The target was the HPr domain of the multiphosphoryl transfer protein from Escherichia coli O157:H7.

Target sequence: MLTIQFLCPLPNGLHARPAWELKEQCSQWQSEITFINHRQNAKADAKSSLALIGTGTLFNDSCSLNISGSDEEQARRVLEEYIQVRFIDS

Starting antibody Fv, with its heavy chain (HC) and light chain (LC) each numbered sequentially: VH: EVQLVQSGAEVKKPGSSVKVSCKASGGTFNFRLVSWVRQAPGQGLEWMGVIILKLGRTNYAQKFQGRVTITADESTSTAYMELSSLRSEDTAVYYCARGKGNFIYIAYWGQGTLVTVSS VL: NFMLTQPHSVSESPGKTVTISCTRSSGSIGDEYVQWYQQRPGSAPTTVIYENSNRPSGVPDRFSGSIDSSSNSASLTISGLKTEDEADYYCQSTELSNFIFVFGGGTKLTVL

All structures and binding effects described here were computed, and none was tested by experiment.

The first mutant, bearing HC phenylalanine 103 to lysine, LC glutamate 32 to serine and LC leucine 96 to threonine, was predicted to engage the target less tightly than the starting design, which remained the reference. HC Phe103 had rested against target Ile4, Glu80, Ile83 and Gln84, and LC Leu96 against target Gln5 and His38. Losing that packing may have hurt, but the mutant could not be placed reliably, so its contacts were unknown.

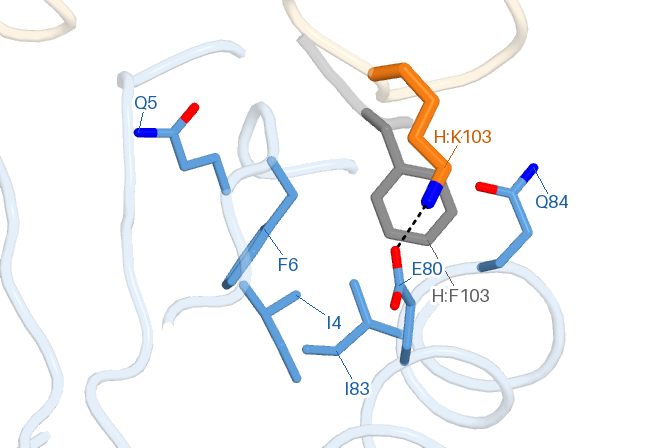
HC phenylalanine 103 to lysine near target Ile4 and Glu80, with the old side chain gray, the new one orange and target residues blue. Only one of the repeated predictions is pictured each time, with dashes for its possible hydrogen bonds; some don't hold up in repeat predictions, and the text doesn't count them.

Benchmarked against the reference, the mutant with HC leucine 53 to histidine, HC asparagine 102 to serine and LC glutamate 32 to glutamine ranked lower for predicted binding. HC Asn102 had paired backbone to backbone with target Leu7 and hydrogen-bonded to the backbone of target Ile83, while the other two residues only grazed the target. Serine may have been too short, but no dependable pose emerged to show it.

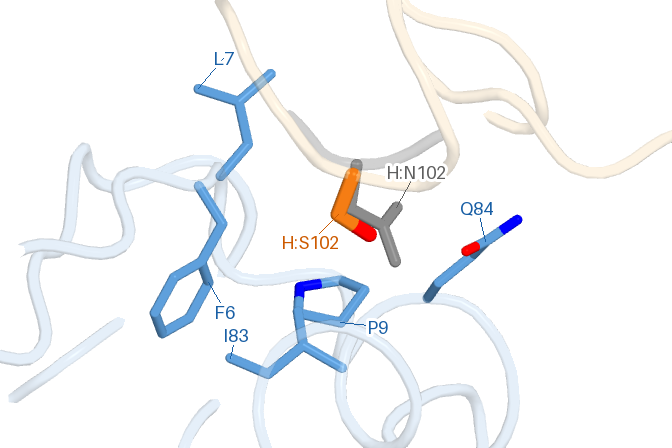
HC asparagine 102 to serine, with target Leu7, Pro9 and Ile83.

As a result of LC aspartate 31 to tyrosine, predicted affinity increased, and this mutant became the reference. In CDR-L1, both residues brushed target Gln5, and tyrosine also just reached target Asn66. Such faint contacts did not explain the gain.

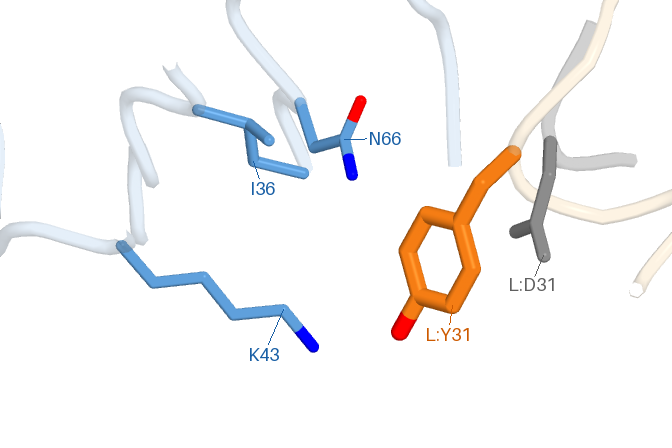
LC aspartate 31 to tyrosine, with target Ile36, Lys43 and Asn66.

The mutant combining HC phenylalanine 103 to lysine, LC tyrosine 31 back to aspartate and LC tyrosine 33 to alanine was expected to bind far more avidly than the reference, and replaced it. In CDR-H3, HC Lys103 traded some nonpolar packing for a salt bridge to Glu80 on the target's helix and a hydrogen bond to the backbone of target Gln5. LC Asp31 paired with target Lys43, while LC Ala33 gave up target Thr3 and Ile4 but kept Gln5. The charge pairs plausibly helped, although HC Lys103 had also appeared in the weaker first mutant, so any benefit seemed to depend on its surroundings.

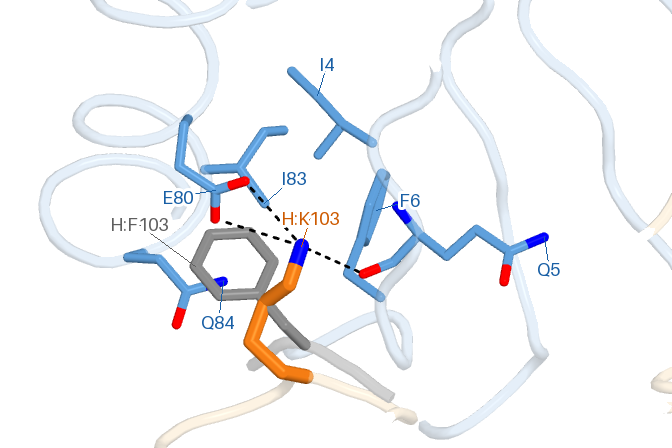
HC phenylalanine 103 to lysine, with target Gln5, Glu80 and Gln84.

Were HC asparagine 102 changed to phenylalanine, the prediction went, recognition would continue about unaltered. The backbone pairing with target Leu7 survived, and packing against target Phe6, Pro9, Ile83 and Gln84 replaced hydrogen bonds to the last two. The exchange appeared even, and asparagine stayed.

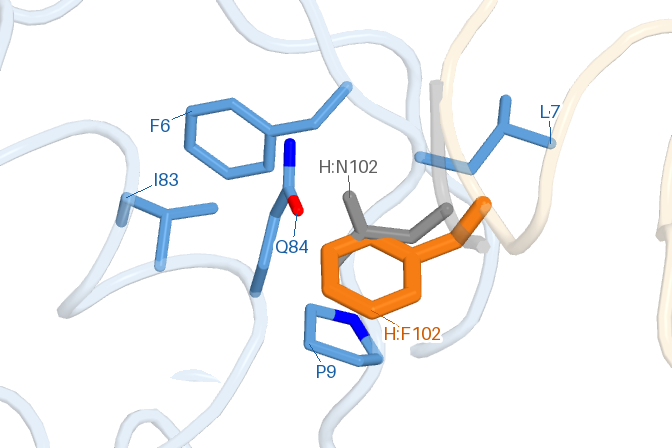
HC asparagine 102 to phenylalanine, with target Phe6, Pro9 and Ile83.

The binder bearing HC arginine 57 to glutamine, LC aspartate 31 to asparagine and LC glutamate 51 to asparagine was modelled as engaging less tightly than the reference. LC Glu51 had sat near the like-charged target Glu80, so neutralizing it might have offered relief. However, the salt bridges from LC Asp31 to target Lys43 and from HC Lys103 to target Glu80 both vanished. Those losses probably outweighed a new hydrogen bond from HC Gln57 to target Asn60.

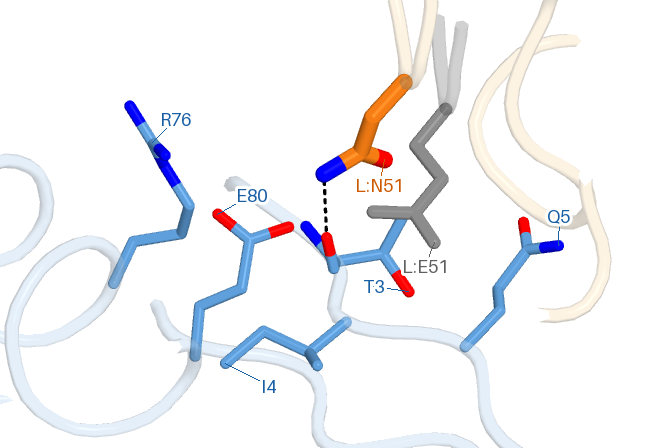
LC glutamate 51 to asparagine, with target Thr3, Gln5 and Glu80.

Set against the reference, the HC isoleucine 104 to histidine mutant ranked far lower for predicted binding. Isoleucine had lain across the target's strand residues Gln5, Phe6, Leu7 and Ser62. Histidine kept those neighbours and even hydrogen-bonded to the backbone of target Phe6, though bonds to target Asn60 and Gln84 disappeared elsewhere. A polar ring apparently suited this patch much less than a branched hydrocarbon.

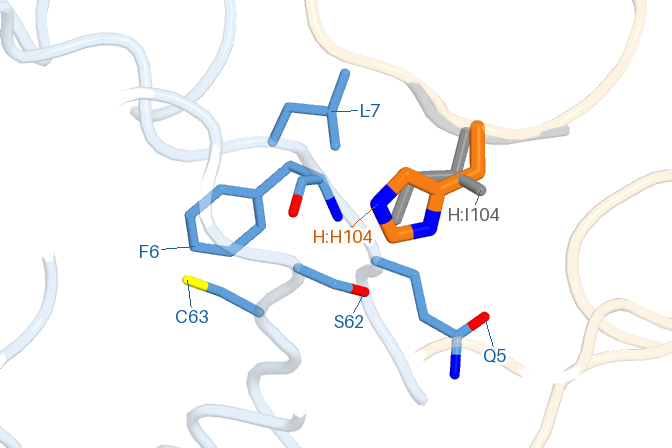
HC isoleucine 104 to histidine, with target Gln5, Phe6, Leu7 and Ser62.

Following HC lysine 100 to leucine, HC glycine 101 to glutamine and LC leucine 96 to threonine, computed affinity decreased sharply. HC position 100 stayed peripheral, HC Gln101 leaned on target Gln84, and LC Thr96 held target Ser62 but lost His38. HC Asn102 also lost its bond to target Ile83. Replacing the flexible glycine may have strained CDR-H3, but that could not be separated from the lost leucine packing.

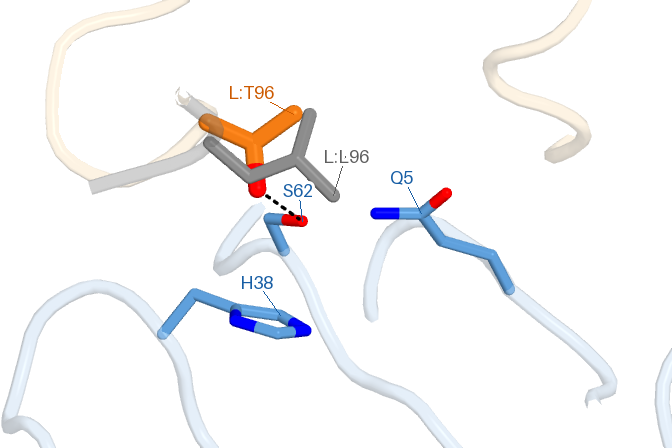
LC leucine 96 to threonine, with target His38 and Ser62.

The mutant with HC isoleucine 52 to asparagine, HC asparagine 102 to phenylalanine and HC lysine 103 to tyrosine was expected to bind about as well as the reference, which was kept. HC Asn52 exchanged packing on target Leu7 and Asn60 for a hydrogen bond to the latter. HC Phe102 met target Pro9, Gln84 and Ile88, and HC Tyr103 hydrogen-bonded to target Glu80. In this combination the salt bridge seemed replaceable.

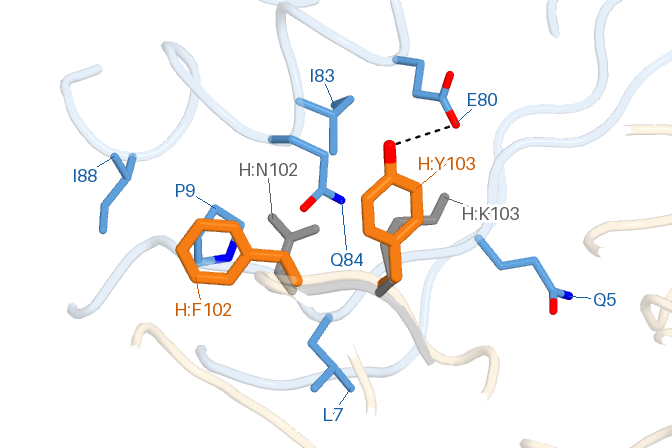
HC asparagine 102 to phenylalanine and HC lysine 103 to tyrosine, with target Pro9, Glu80 and Gln84.

With HC isoleucine 52 to tyrosine, HC isoleucine 104 to valine and LC leucine 96 to serine in place, recognition was predicted to deteriorate greatly. HC Tyr52 lost target Leu7, HC Val104 no longer reached target Phe6 or Ser62, and LC Ser96 offered hydrogen bonds to target Gln5 and Ser62 but less packing. Thinner nonpolar coverage of the strands was a likely cause, though no single edit could be blamed.

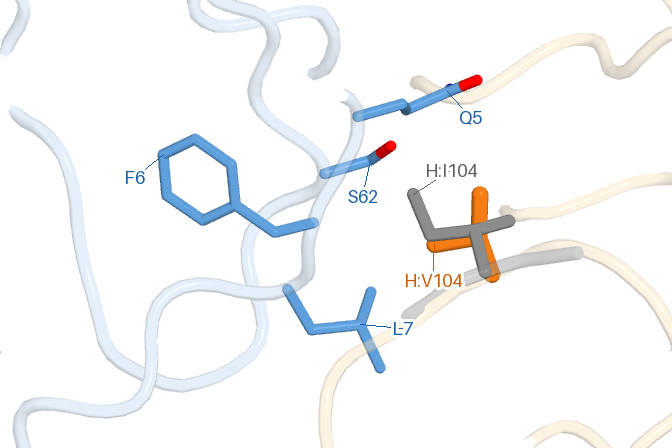
HC isoleucine 104 to valine, with target Phe6, Leu7 and Ser62.

The binder bearing HC arginine 32 to methionine, HC lysine 54 to isoleucine and LC serine 53 to methionine was predicted to engage far less tightly than the reference. In CDR-H1, HC Arg32 had touched target Leu7 and Phe59 and hydrogen-bonded to Asn60, whereas methionine met only target Leu7 and Pro9. HC Ile54 retained target Phe59, and LC Met53 settled against target Leu2. The missing polar contact may therefore have mattered, as may the new closeness of HC Lys103 to the like-charged target Arg76.

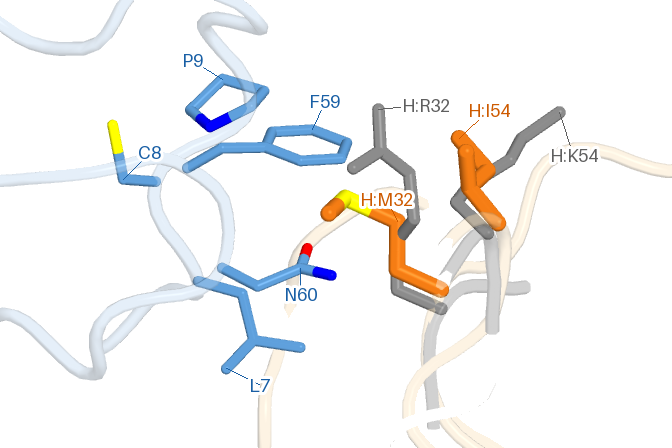
HC arginine 32 to methionine and HC lysine 54 to isoleucine, with target Leu7, Phe59 and Asn60.

Compared with the reference, the mutant with HC lysine 103 to phenylalanine, LC glutamate 32 to glutamine and LC alanine 33 to leucine ranked about equally for predicted binding and was not carried forward. HC Phe103 regained target Ile4 and Ile83, LC Leu33 reached target Thr3, and LC Tyr50 hydrogen-bonded to target Glu80. Together these perhaps made up for the lost salt bridge.

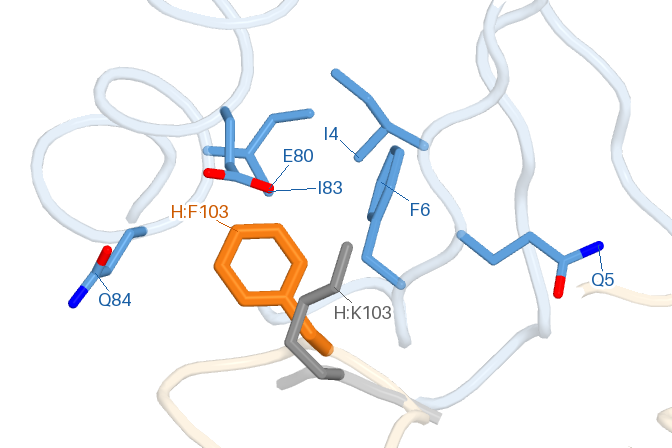
HC lysine 103 to phenylalanine, with target Ile4, Glu80 and Ile83.

As a result of HC arginine 32 to leucine, LC asparagine 54 to tryptophan and LC phenylalanine 99 to serine, modelled affinity decreased. HC Leu32 could not hydrogen-bond to target Asn60 as arginine had, and in CDR-L3, LC Ser99 left target Leu7 and Ser62 behind. New packing of LC Trp54 against target Arg76 and Arg77 apparently did not repay those losses.

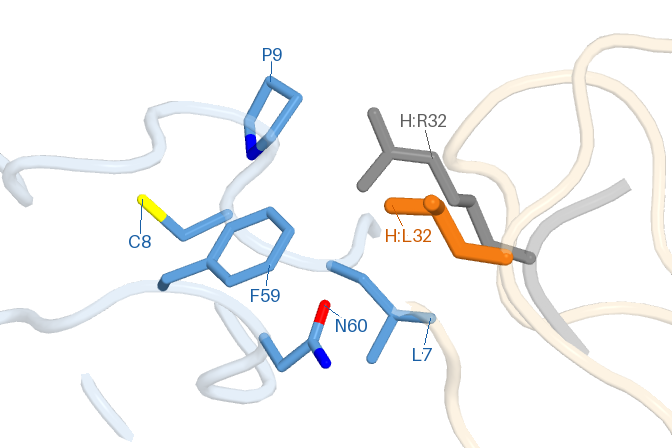
HC arginine 32 to leucine, with target Leu7, Pro9 and Asn60.

The mutant with HC leucine 55 to aspartate, HC arginine 57 to lysine and LC aspartate 31 to tyrosine was expected to bind more avidly than the reference, and took its place. In CDR-H2, HC Asp55 swapped contact with target Phe59 for a hydrogen bond to target Asn60, whose amide is a natural donor to a carboxylate. HC position 57 made no lasting contact before or after. LC Tyr31 surrendered the salt bridge to target Lys43 but lay against target Ile36 and His38, and its backbone bonded to target Gln5. Tyrosine had helped here alone earlier, so it plausibly contributed again.

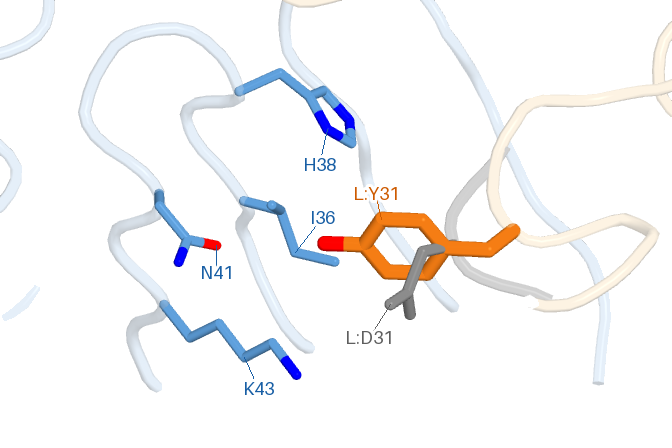
LC aspartate 31 to tyrosine, with target Ile36, His38 and Lys43.

If LC glycine 30 to glutamate, LC asparagine 54 to glutamine and LC phenylalanine 99 to lysine were made, recognition was predicted to continue much as before, so the reference stood. LC Glu30 reached target Met1, and LC Gln54 added a hydrogen bond to target Arg76. Unlike the earlier serine, LC Lys99 still covered target Leu7, presumably with its hydrocarbon stem, and it also bonded to the backbone of target Asn60.

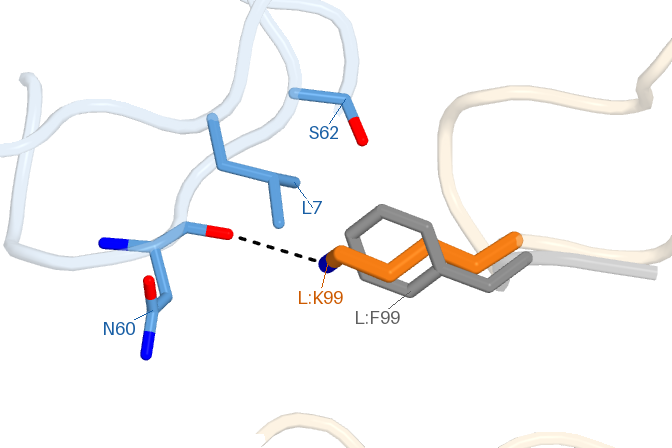
LC phenylalanine 99 to lysine, with target Leu7, Asn60 and Ser62.

The best design overall came from the fourteenth mutant and was predicted, with a confidently modelled interface, to bind far better than the start. It differed from the start by HC Asp55, Lys57 and Lys103, and LC Tyr31 and Ala33.

Final sequence: VH: EVQLVQSGAEVKKPGSSVKVSCKASGGTFNFRLVSWVRQAPGQGLEWMGVIILKDGKTNYAQKFQGRVTITADESTSTAYMELSSLRSEDTAVYYCARGKGNKIYIAYWGQGTLVTVSS VL: NFMLTQPHSVSESPGKTVTISCTRSSGSIGYEAVQWYQQRPGSAPTTVIYENSNRPSGVPDRFSGSIDSSSNSASLTISGLKTEDEADYYCQSTELSNFIFVFGGGTKLTVL

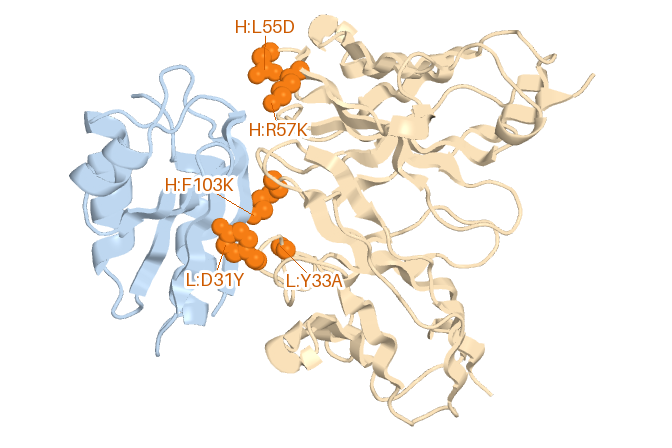
The final complex, with the target pale blue, the binder pale orange and side chains differing from the start as orange spheres.

The predictions favored nonpolar cover over the target's strands around Leu7, His38 and Ser62. The clearest case was isoleucine at HC 104, and tyrosine helped at LC 31. Combined edits also suggested leucine at LC 96 and a side chain at LC 99 long enough to reach target Leu7. Around that core, they favored hydrogen-bonding partners for target Asn60, namely HC Arg32 and Asp55. Facing the target's helix, HC 102 accepted asparagine or phenylalanine with its backbone pairing intact. HC Lys103 did well alongside a small LC Ala33, though aromatic residues matched it in other combinations. The predictions argued against histidine at HC 104 and, less directly, against shrinking the core side chains, making HC 32 nonpolar or losing the salt bridges without compensating packing.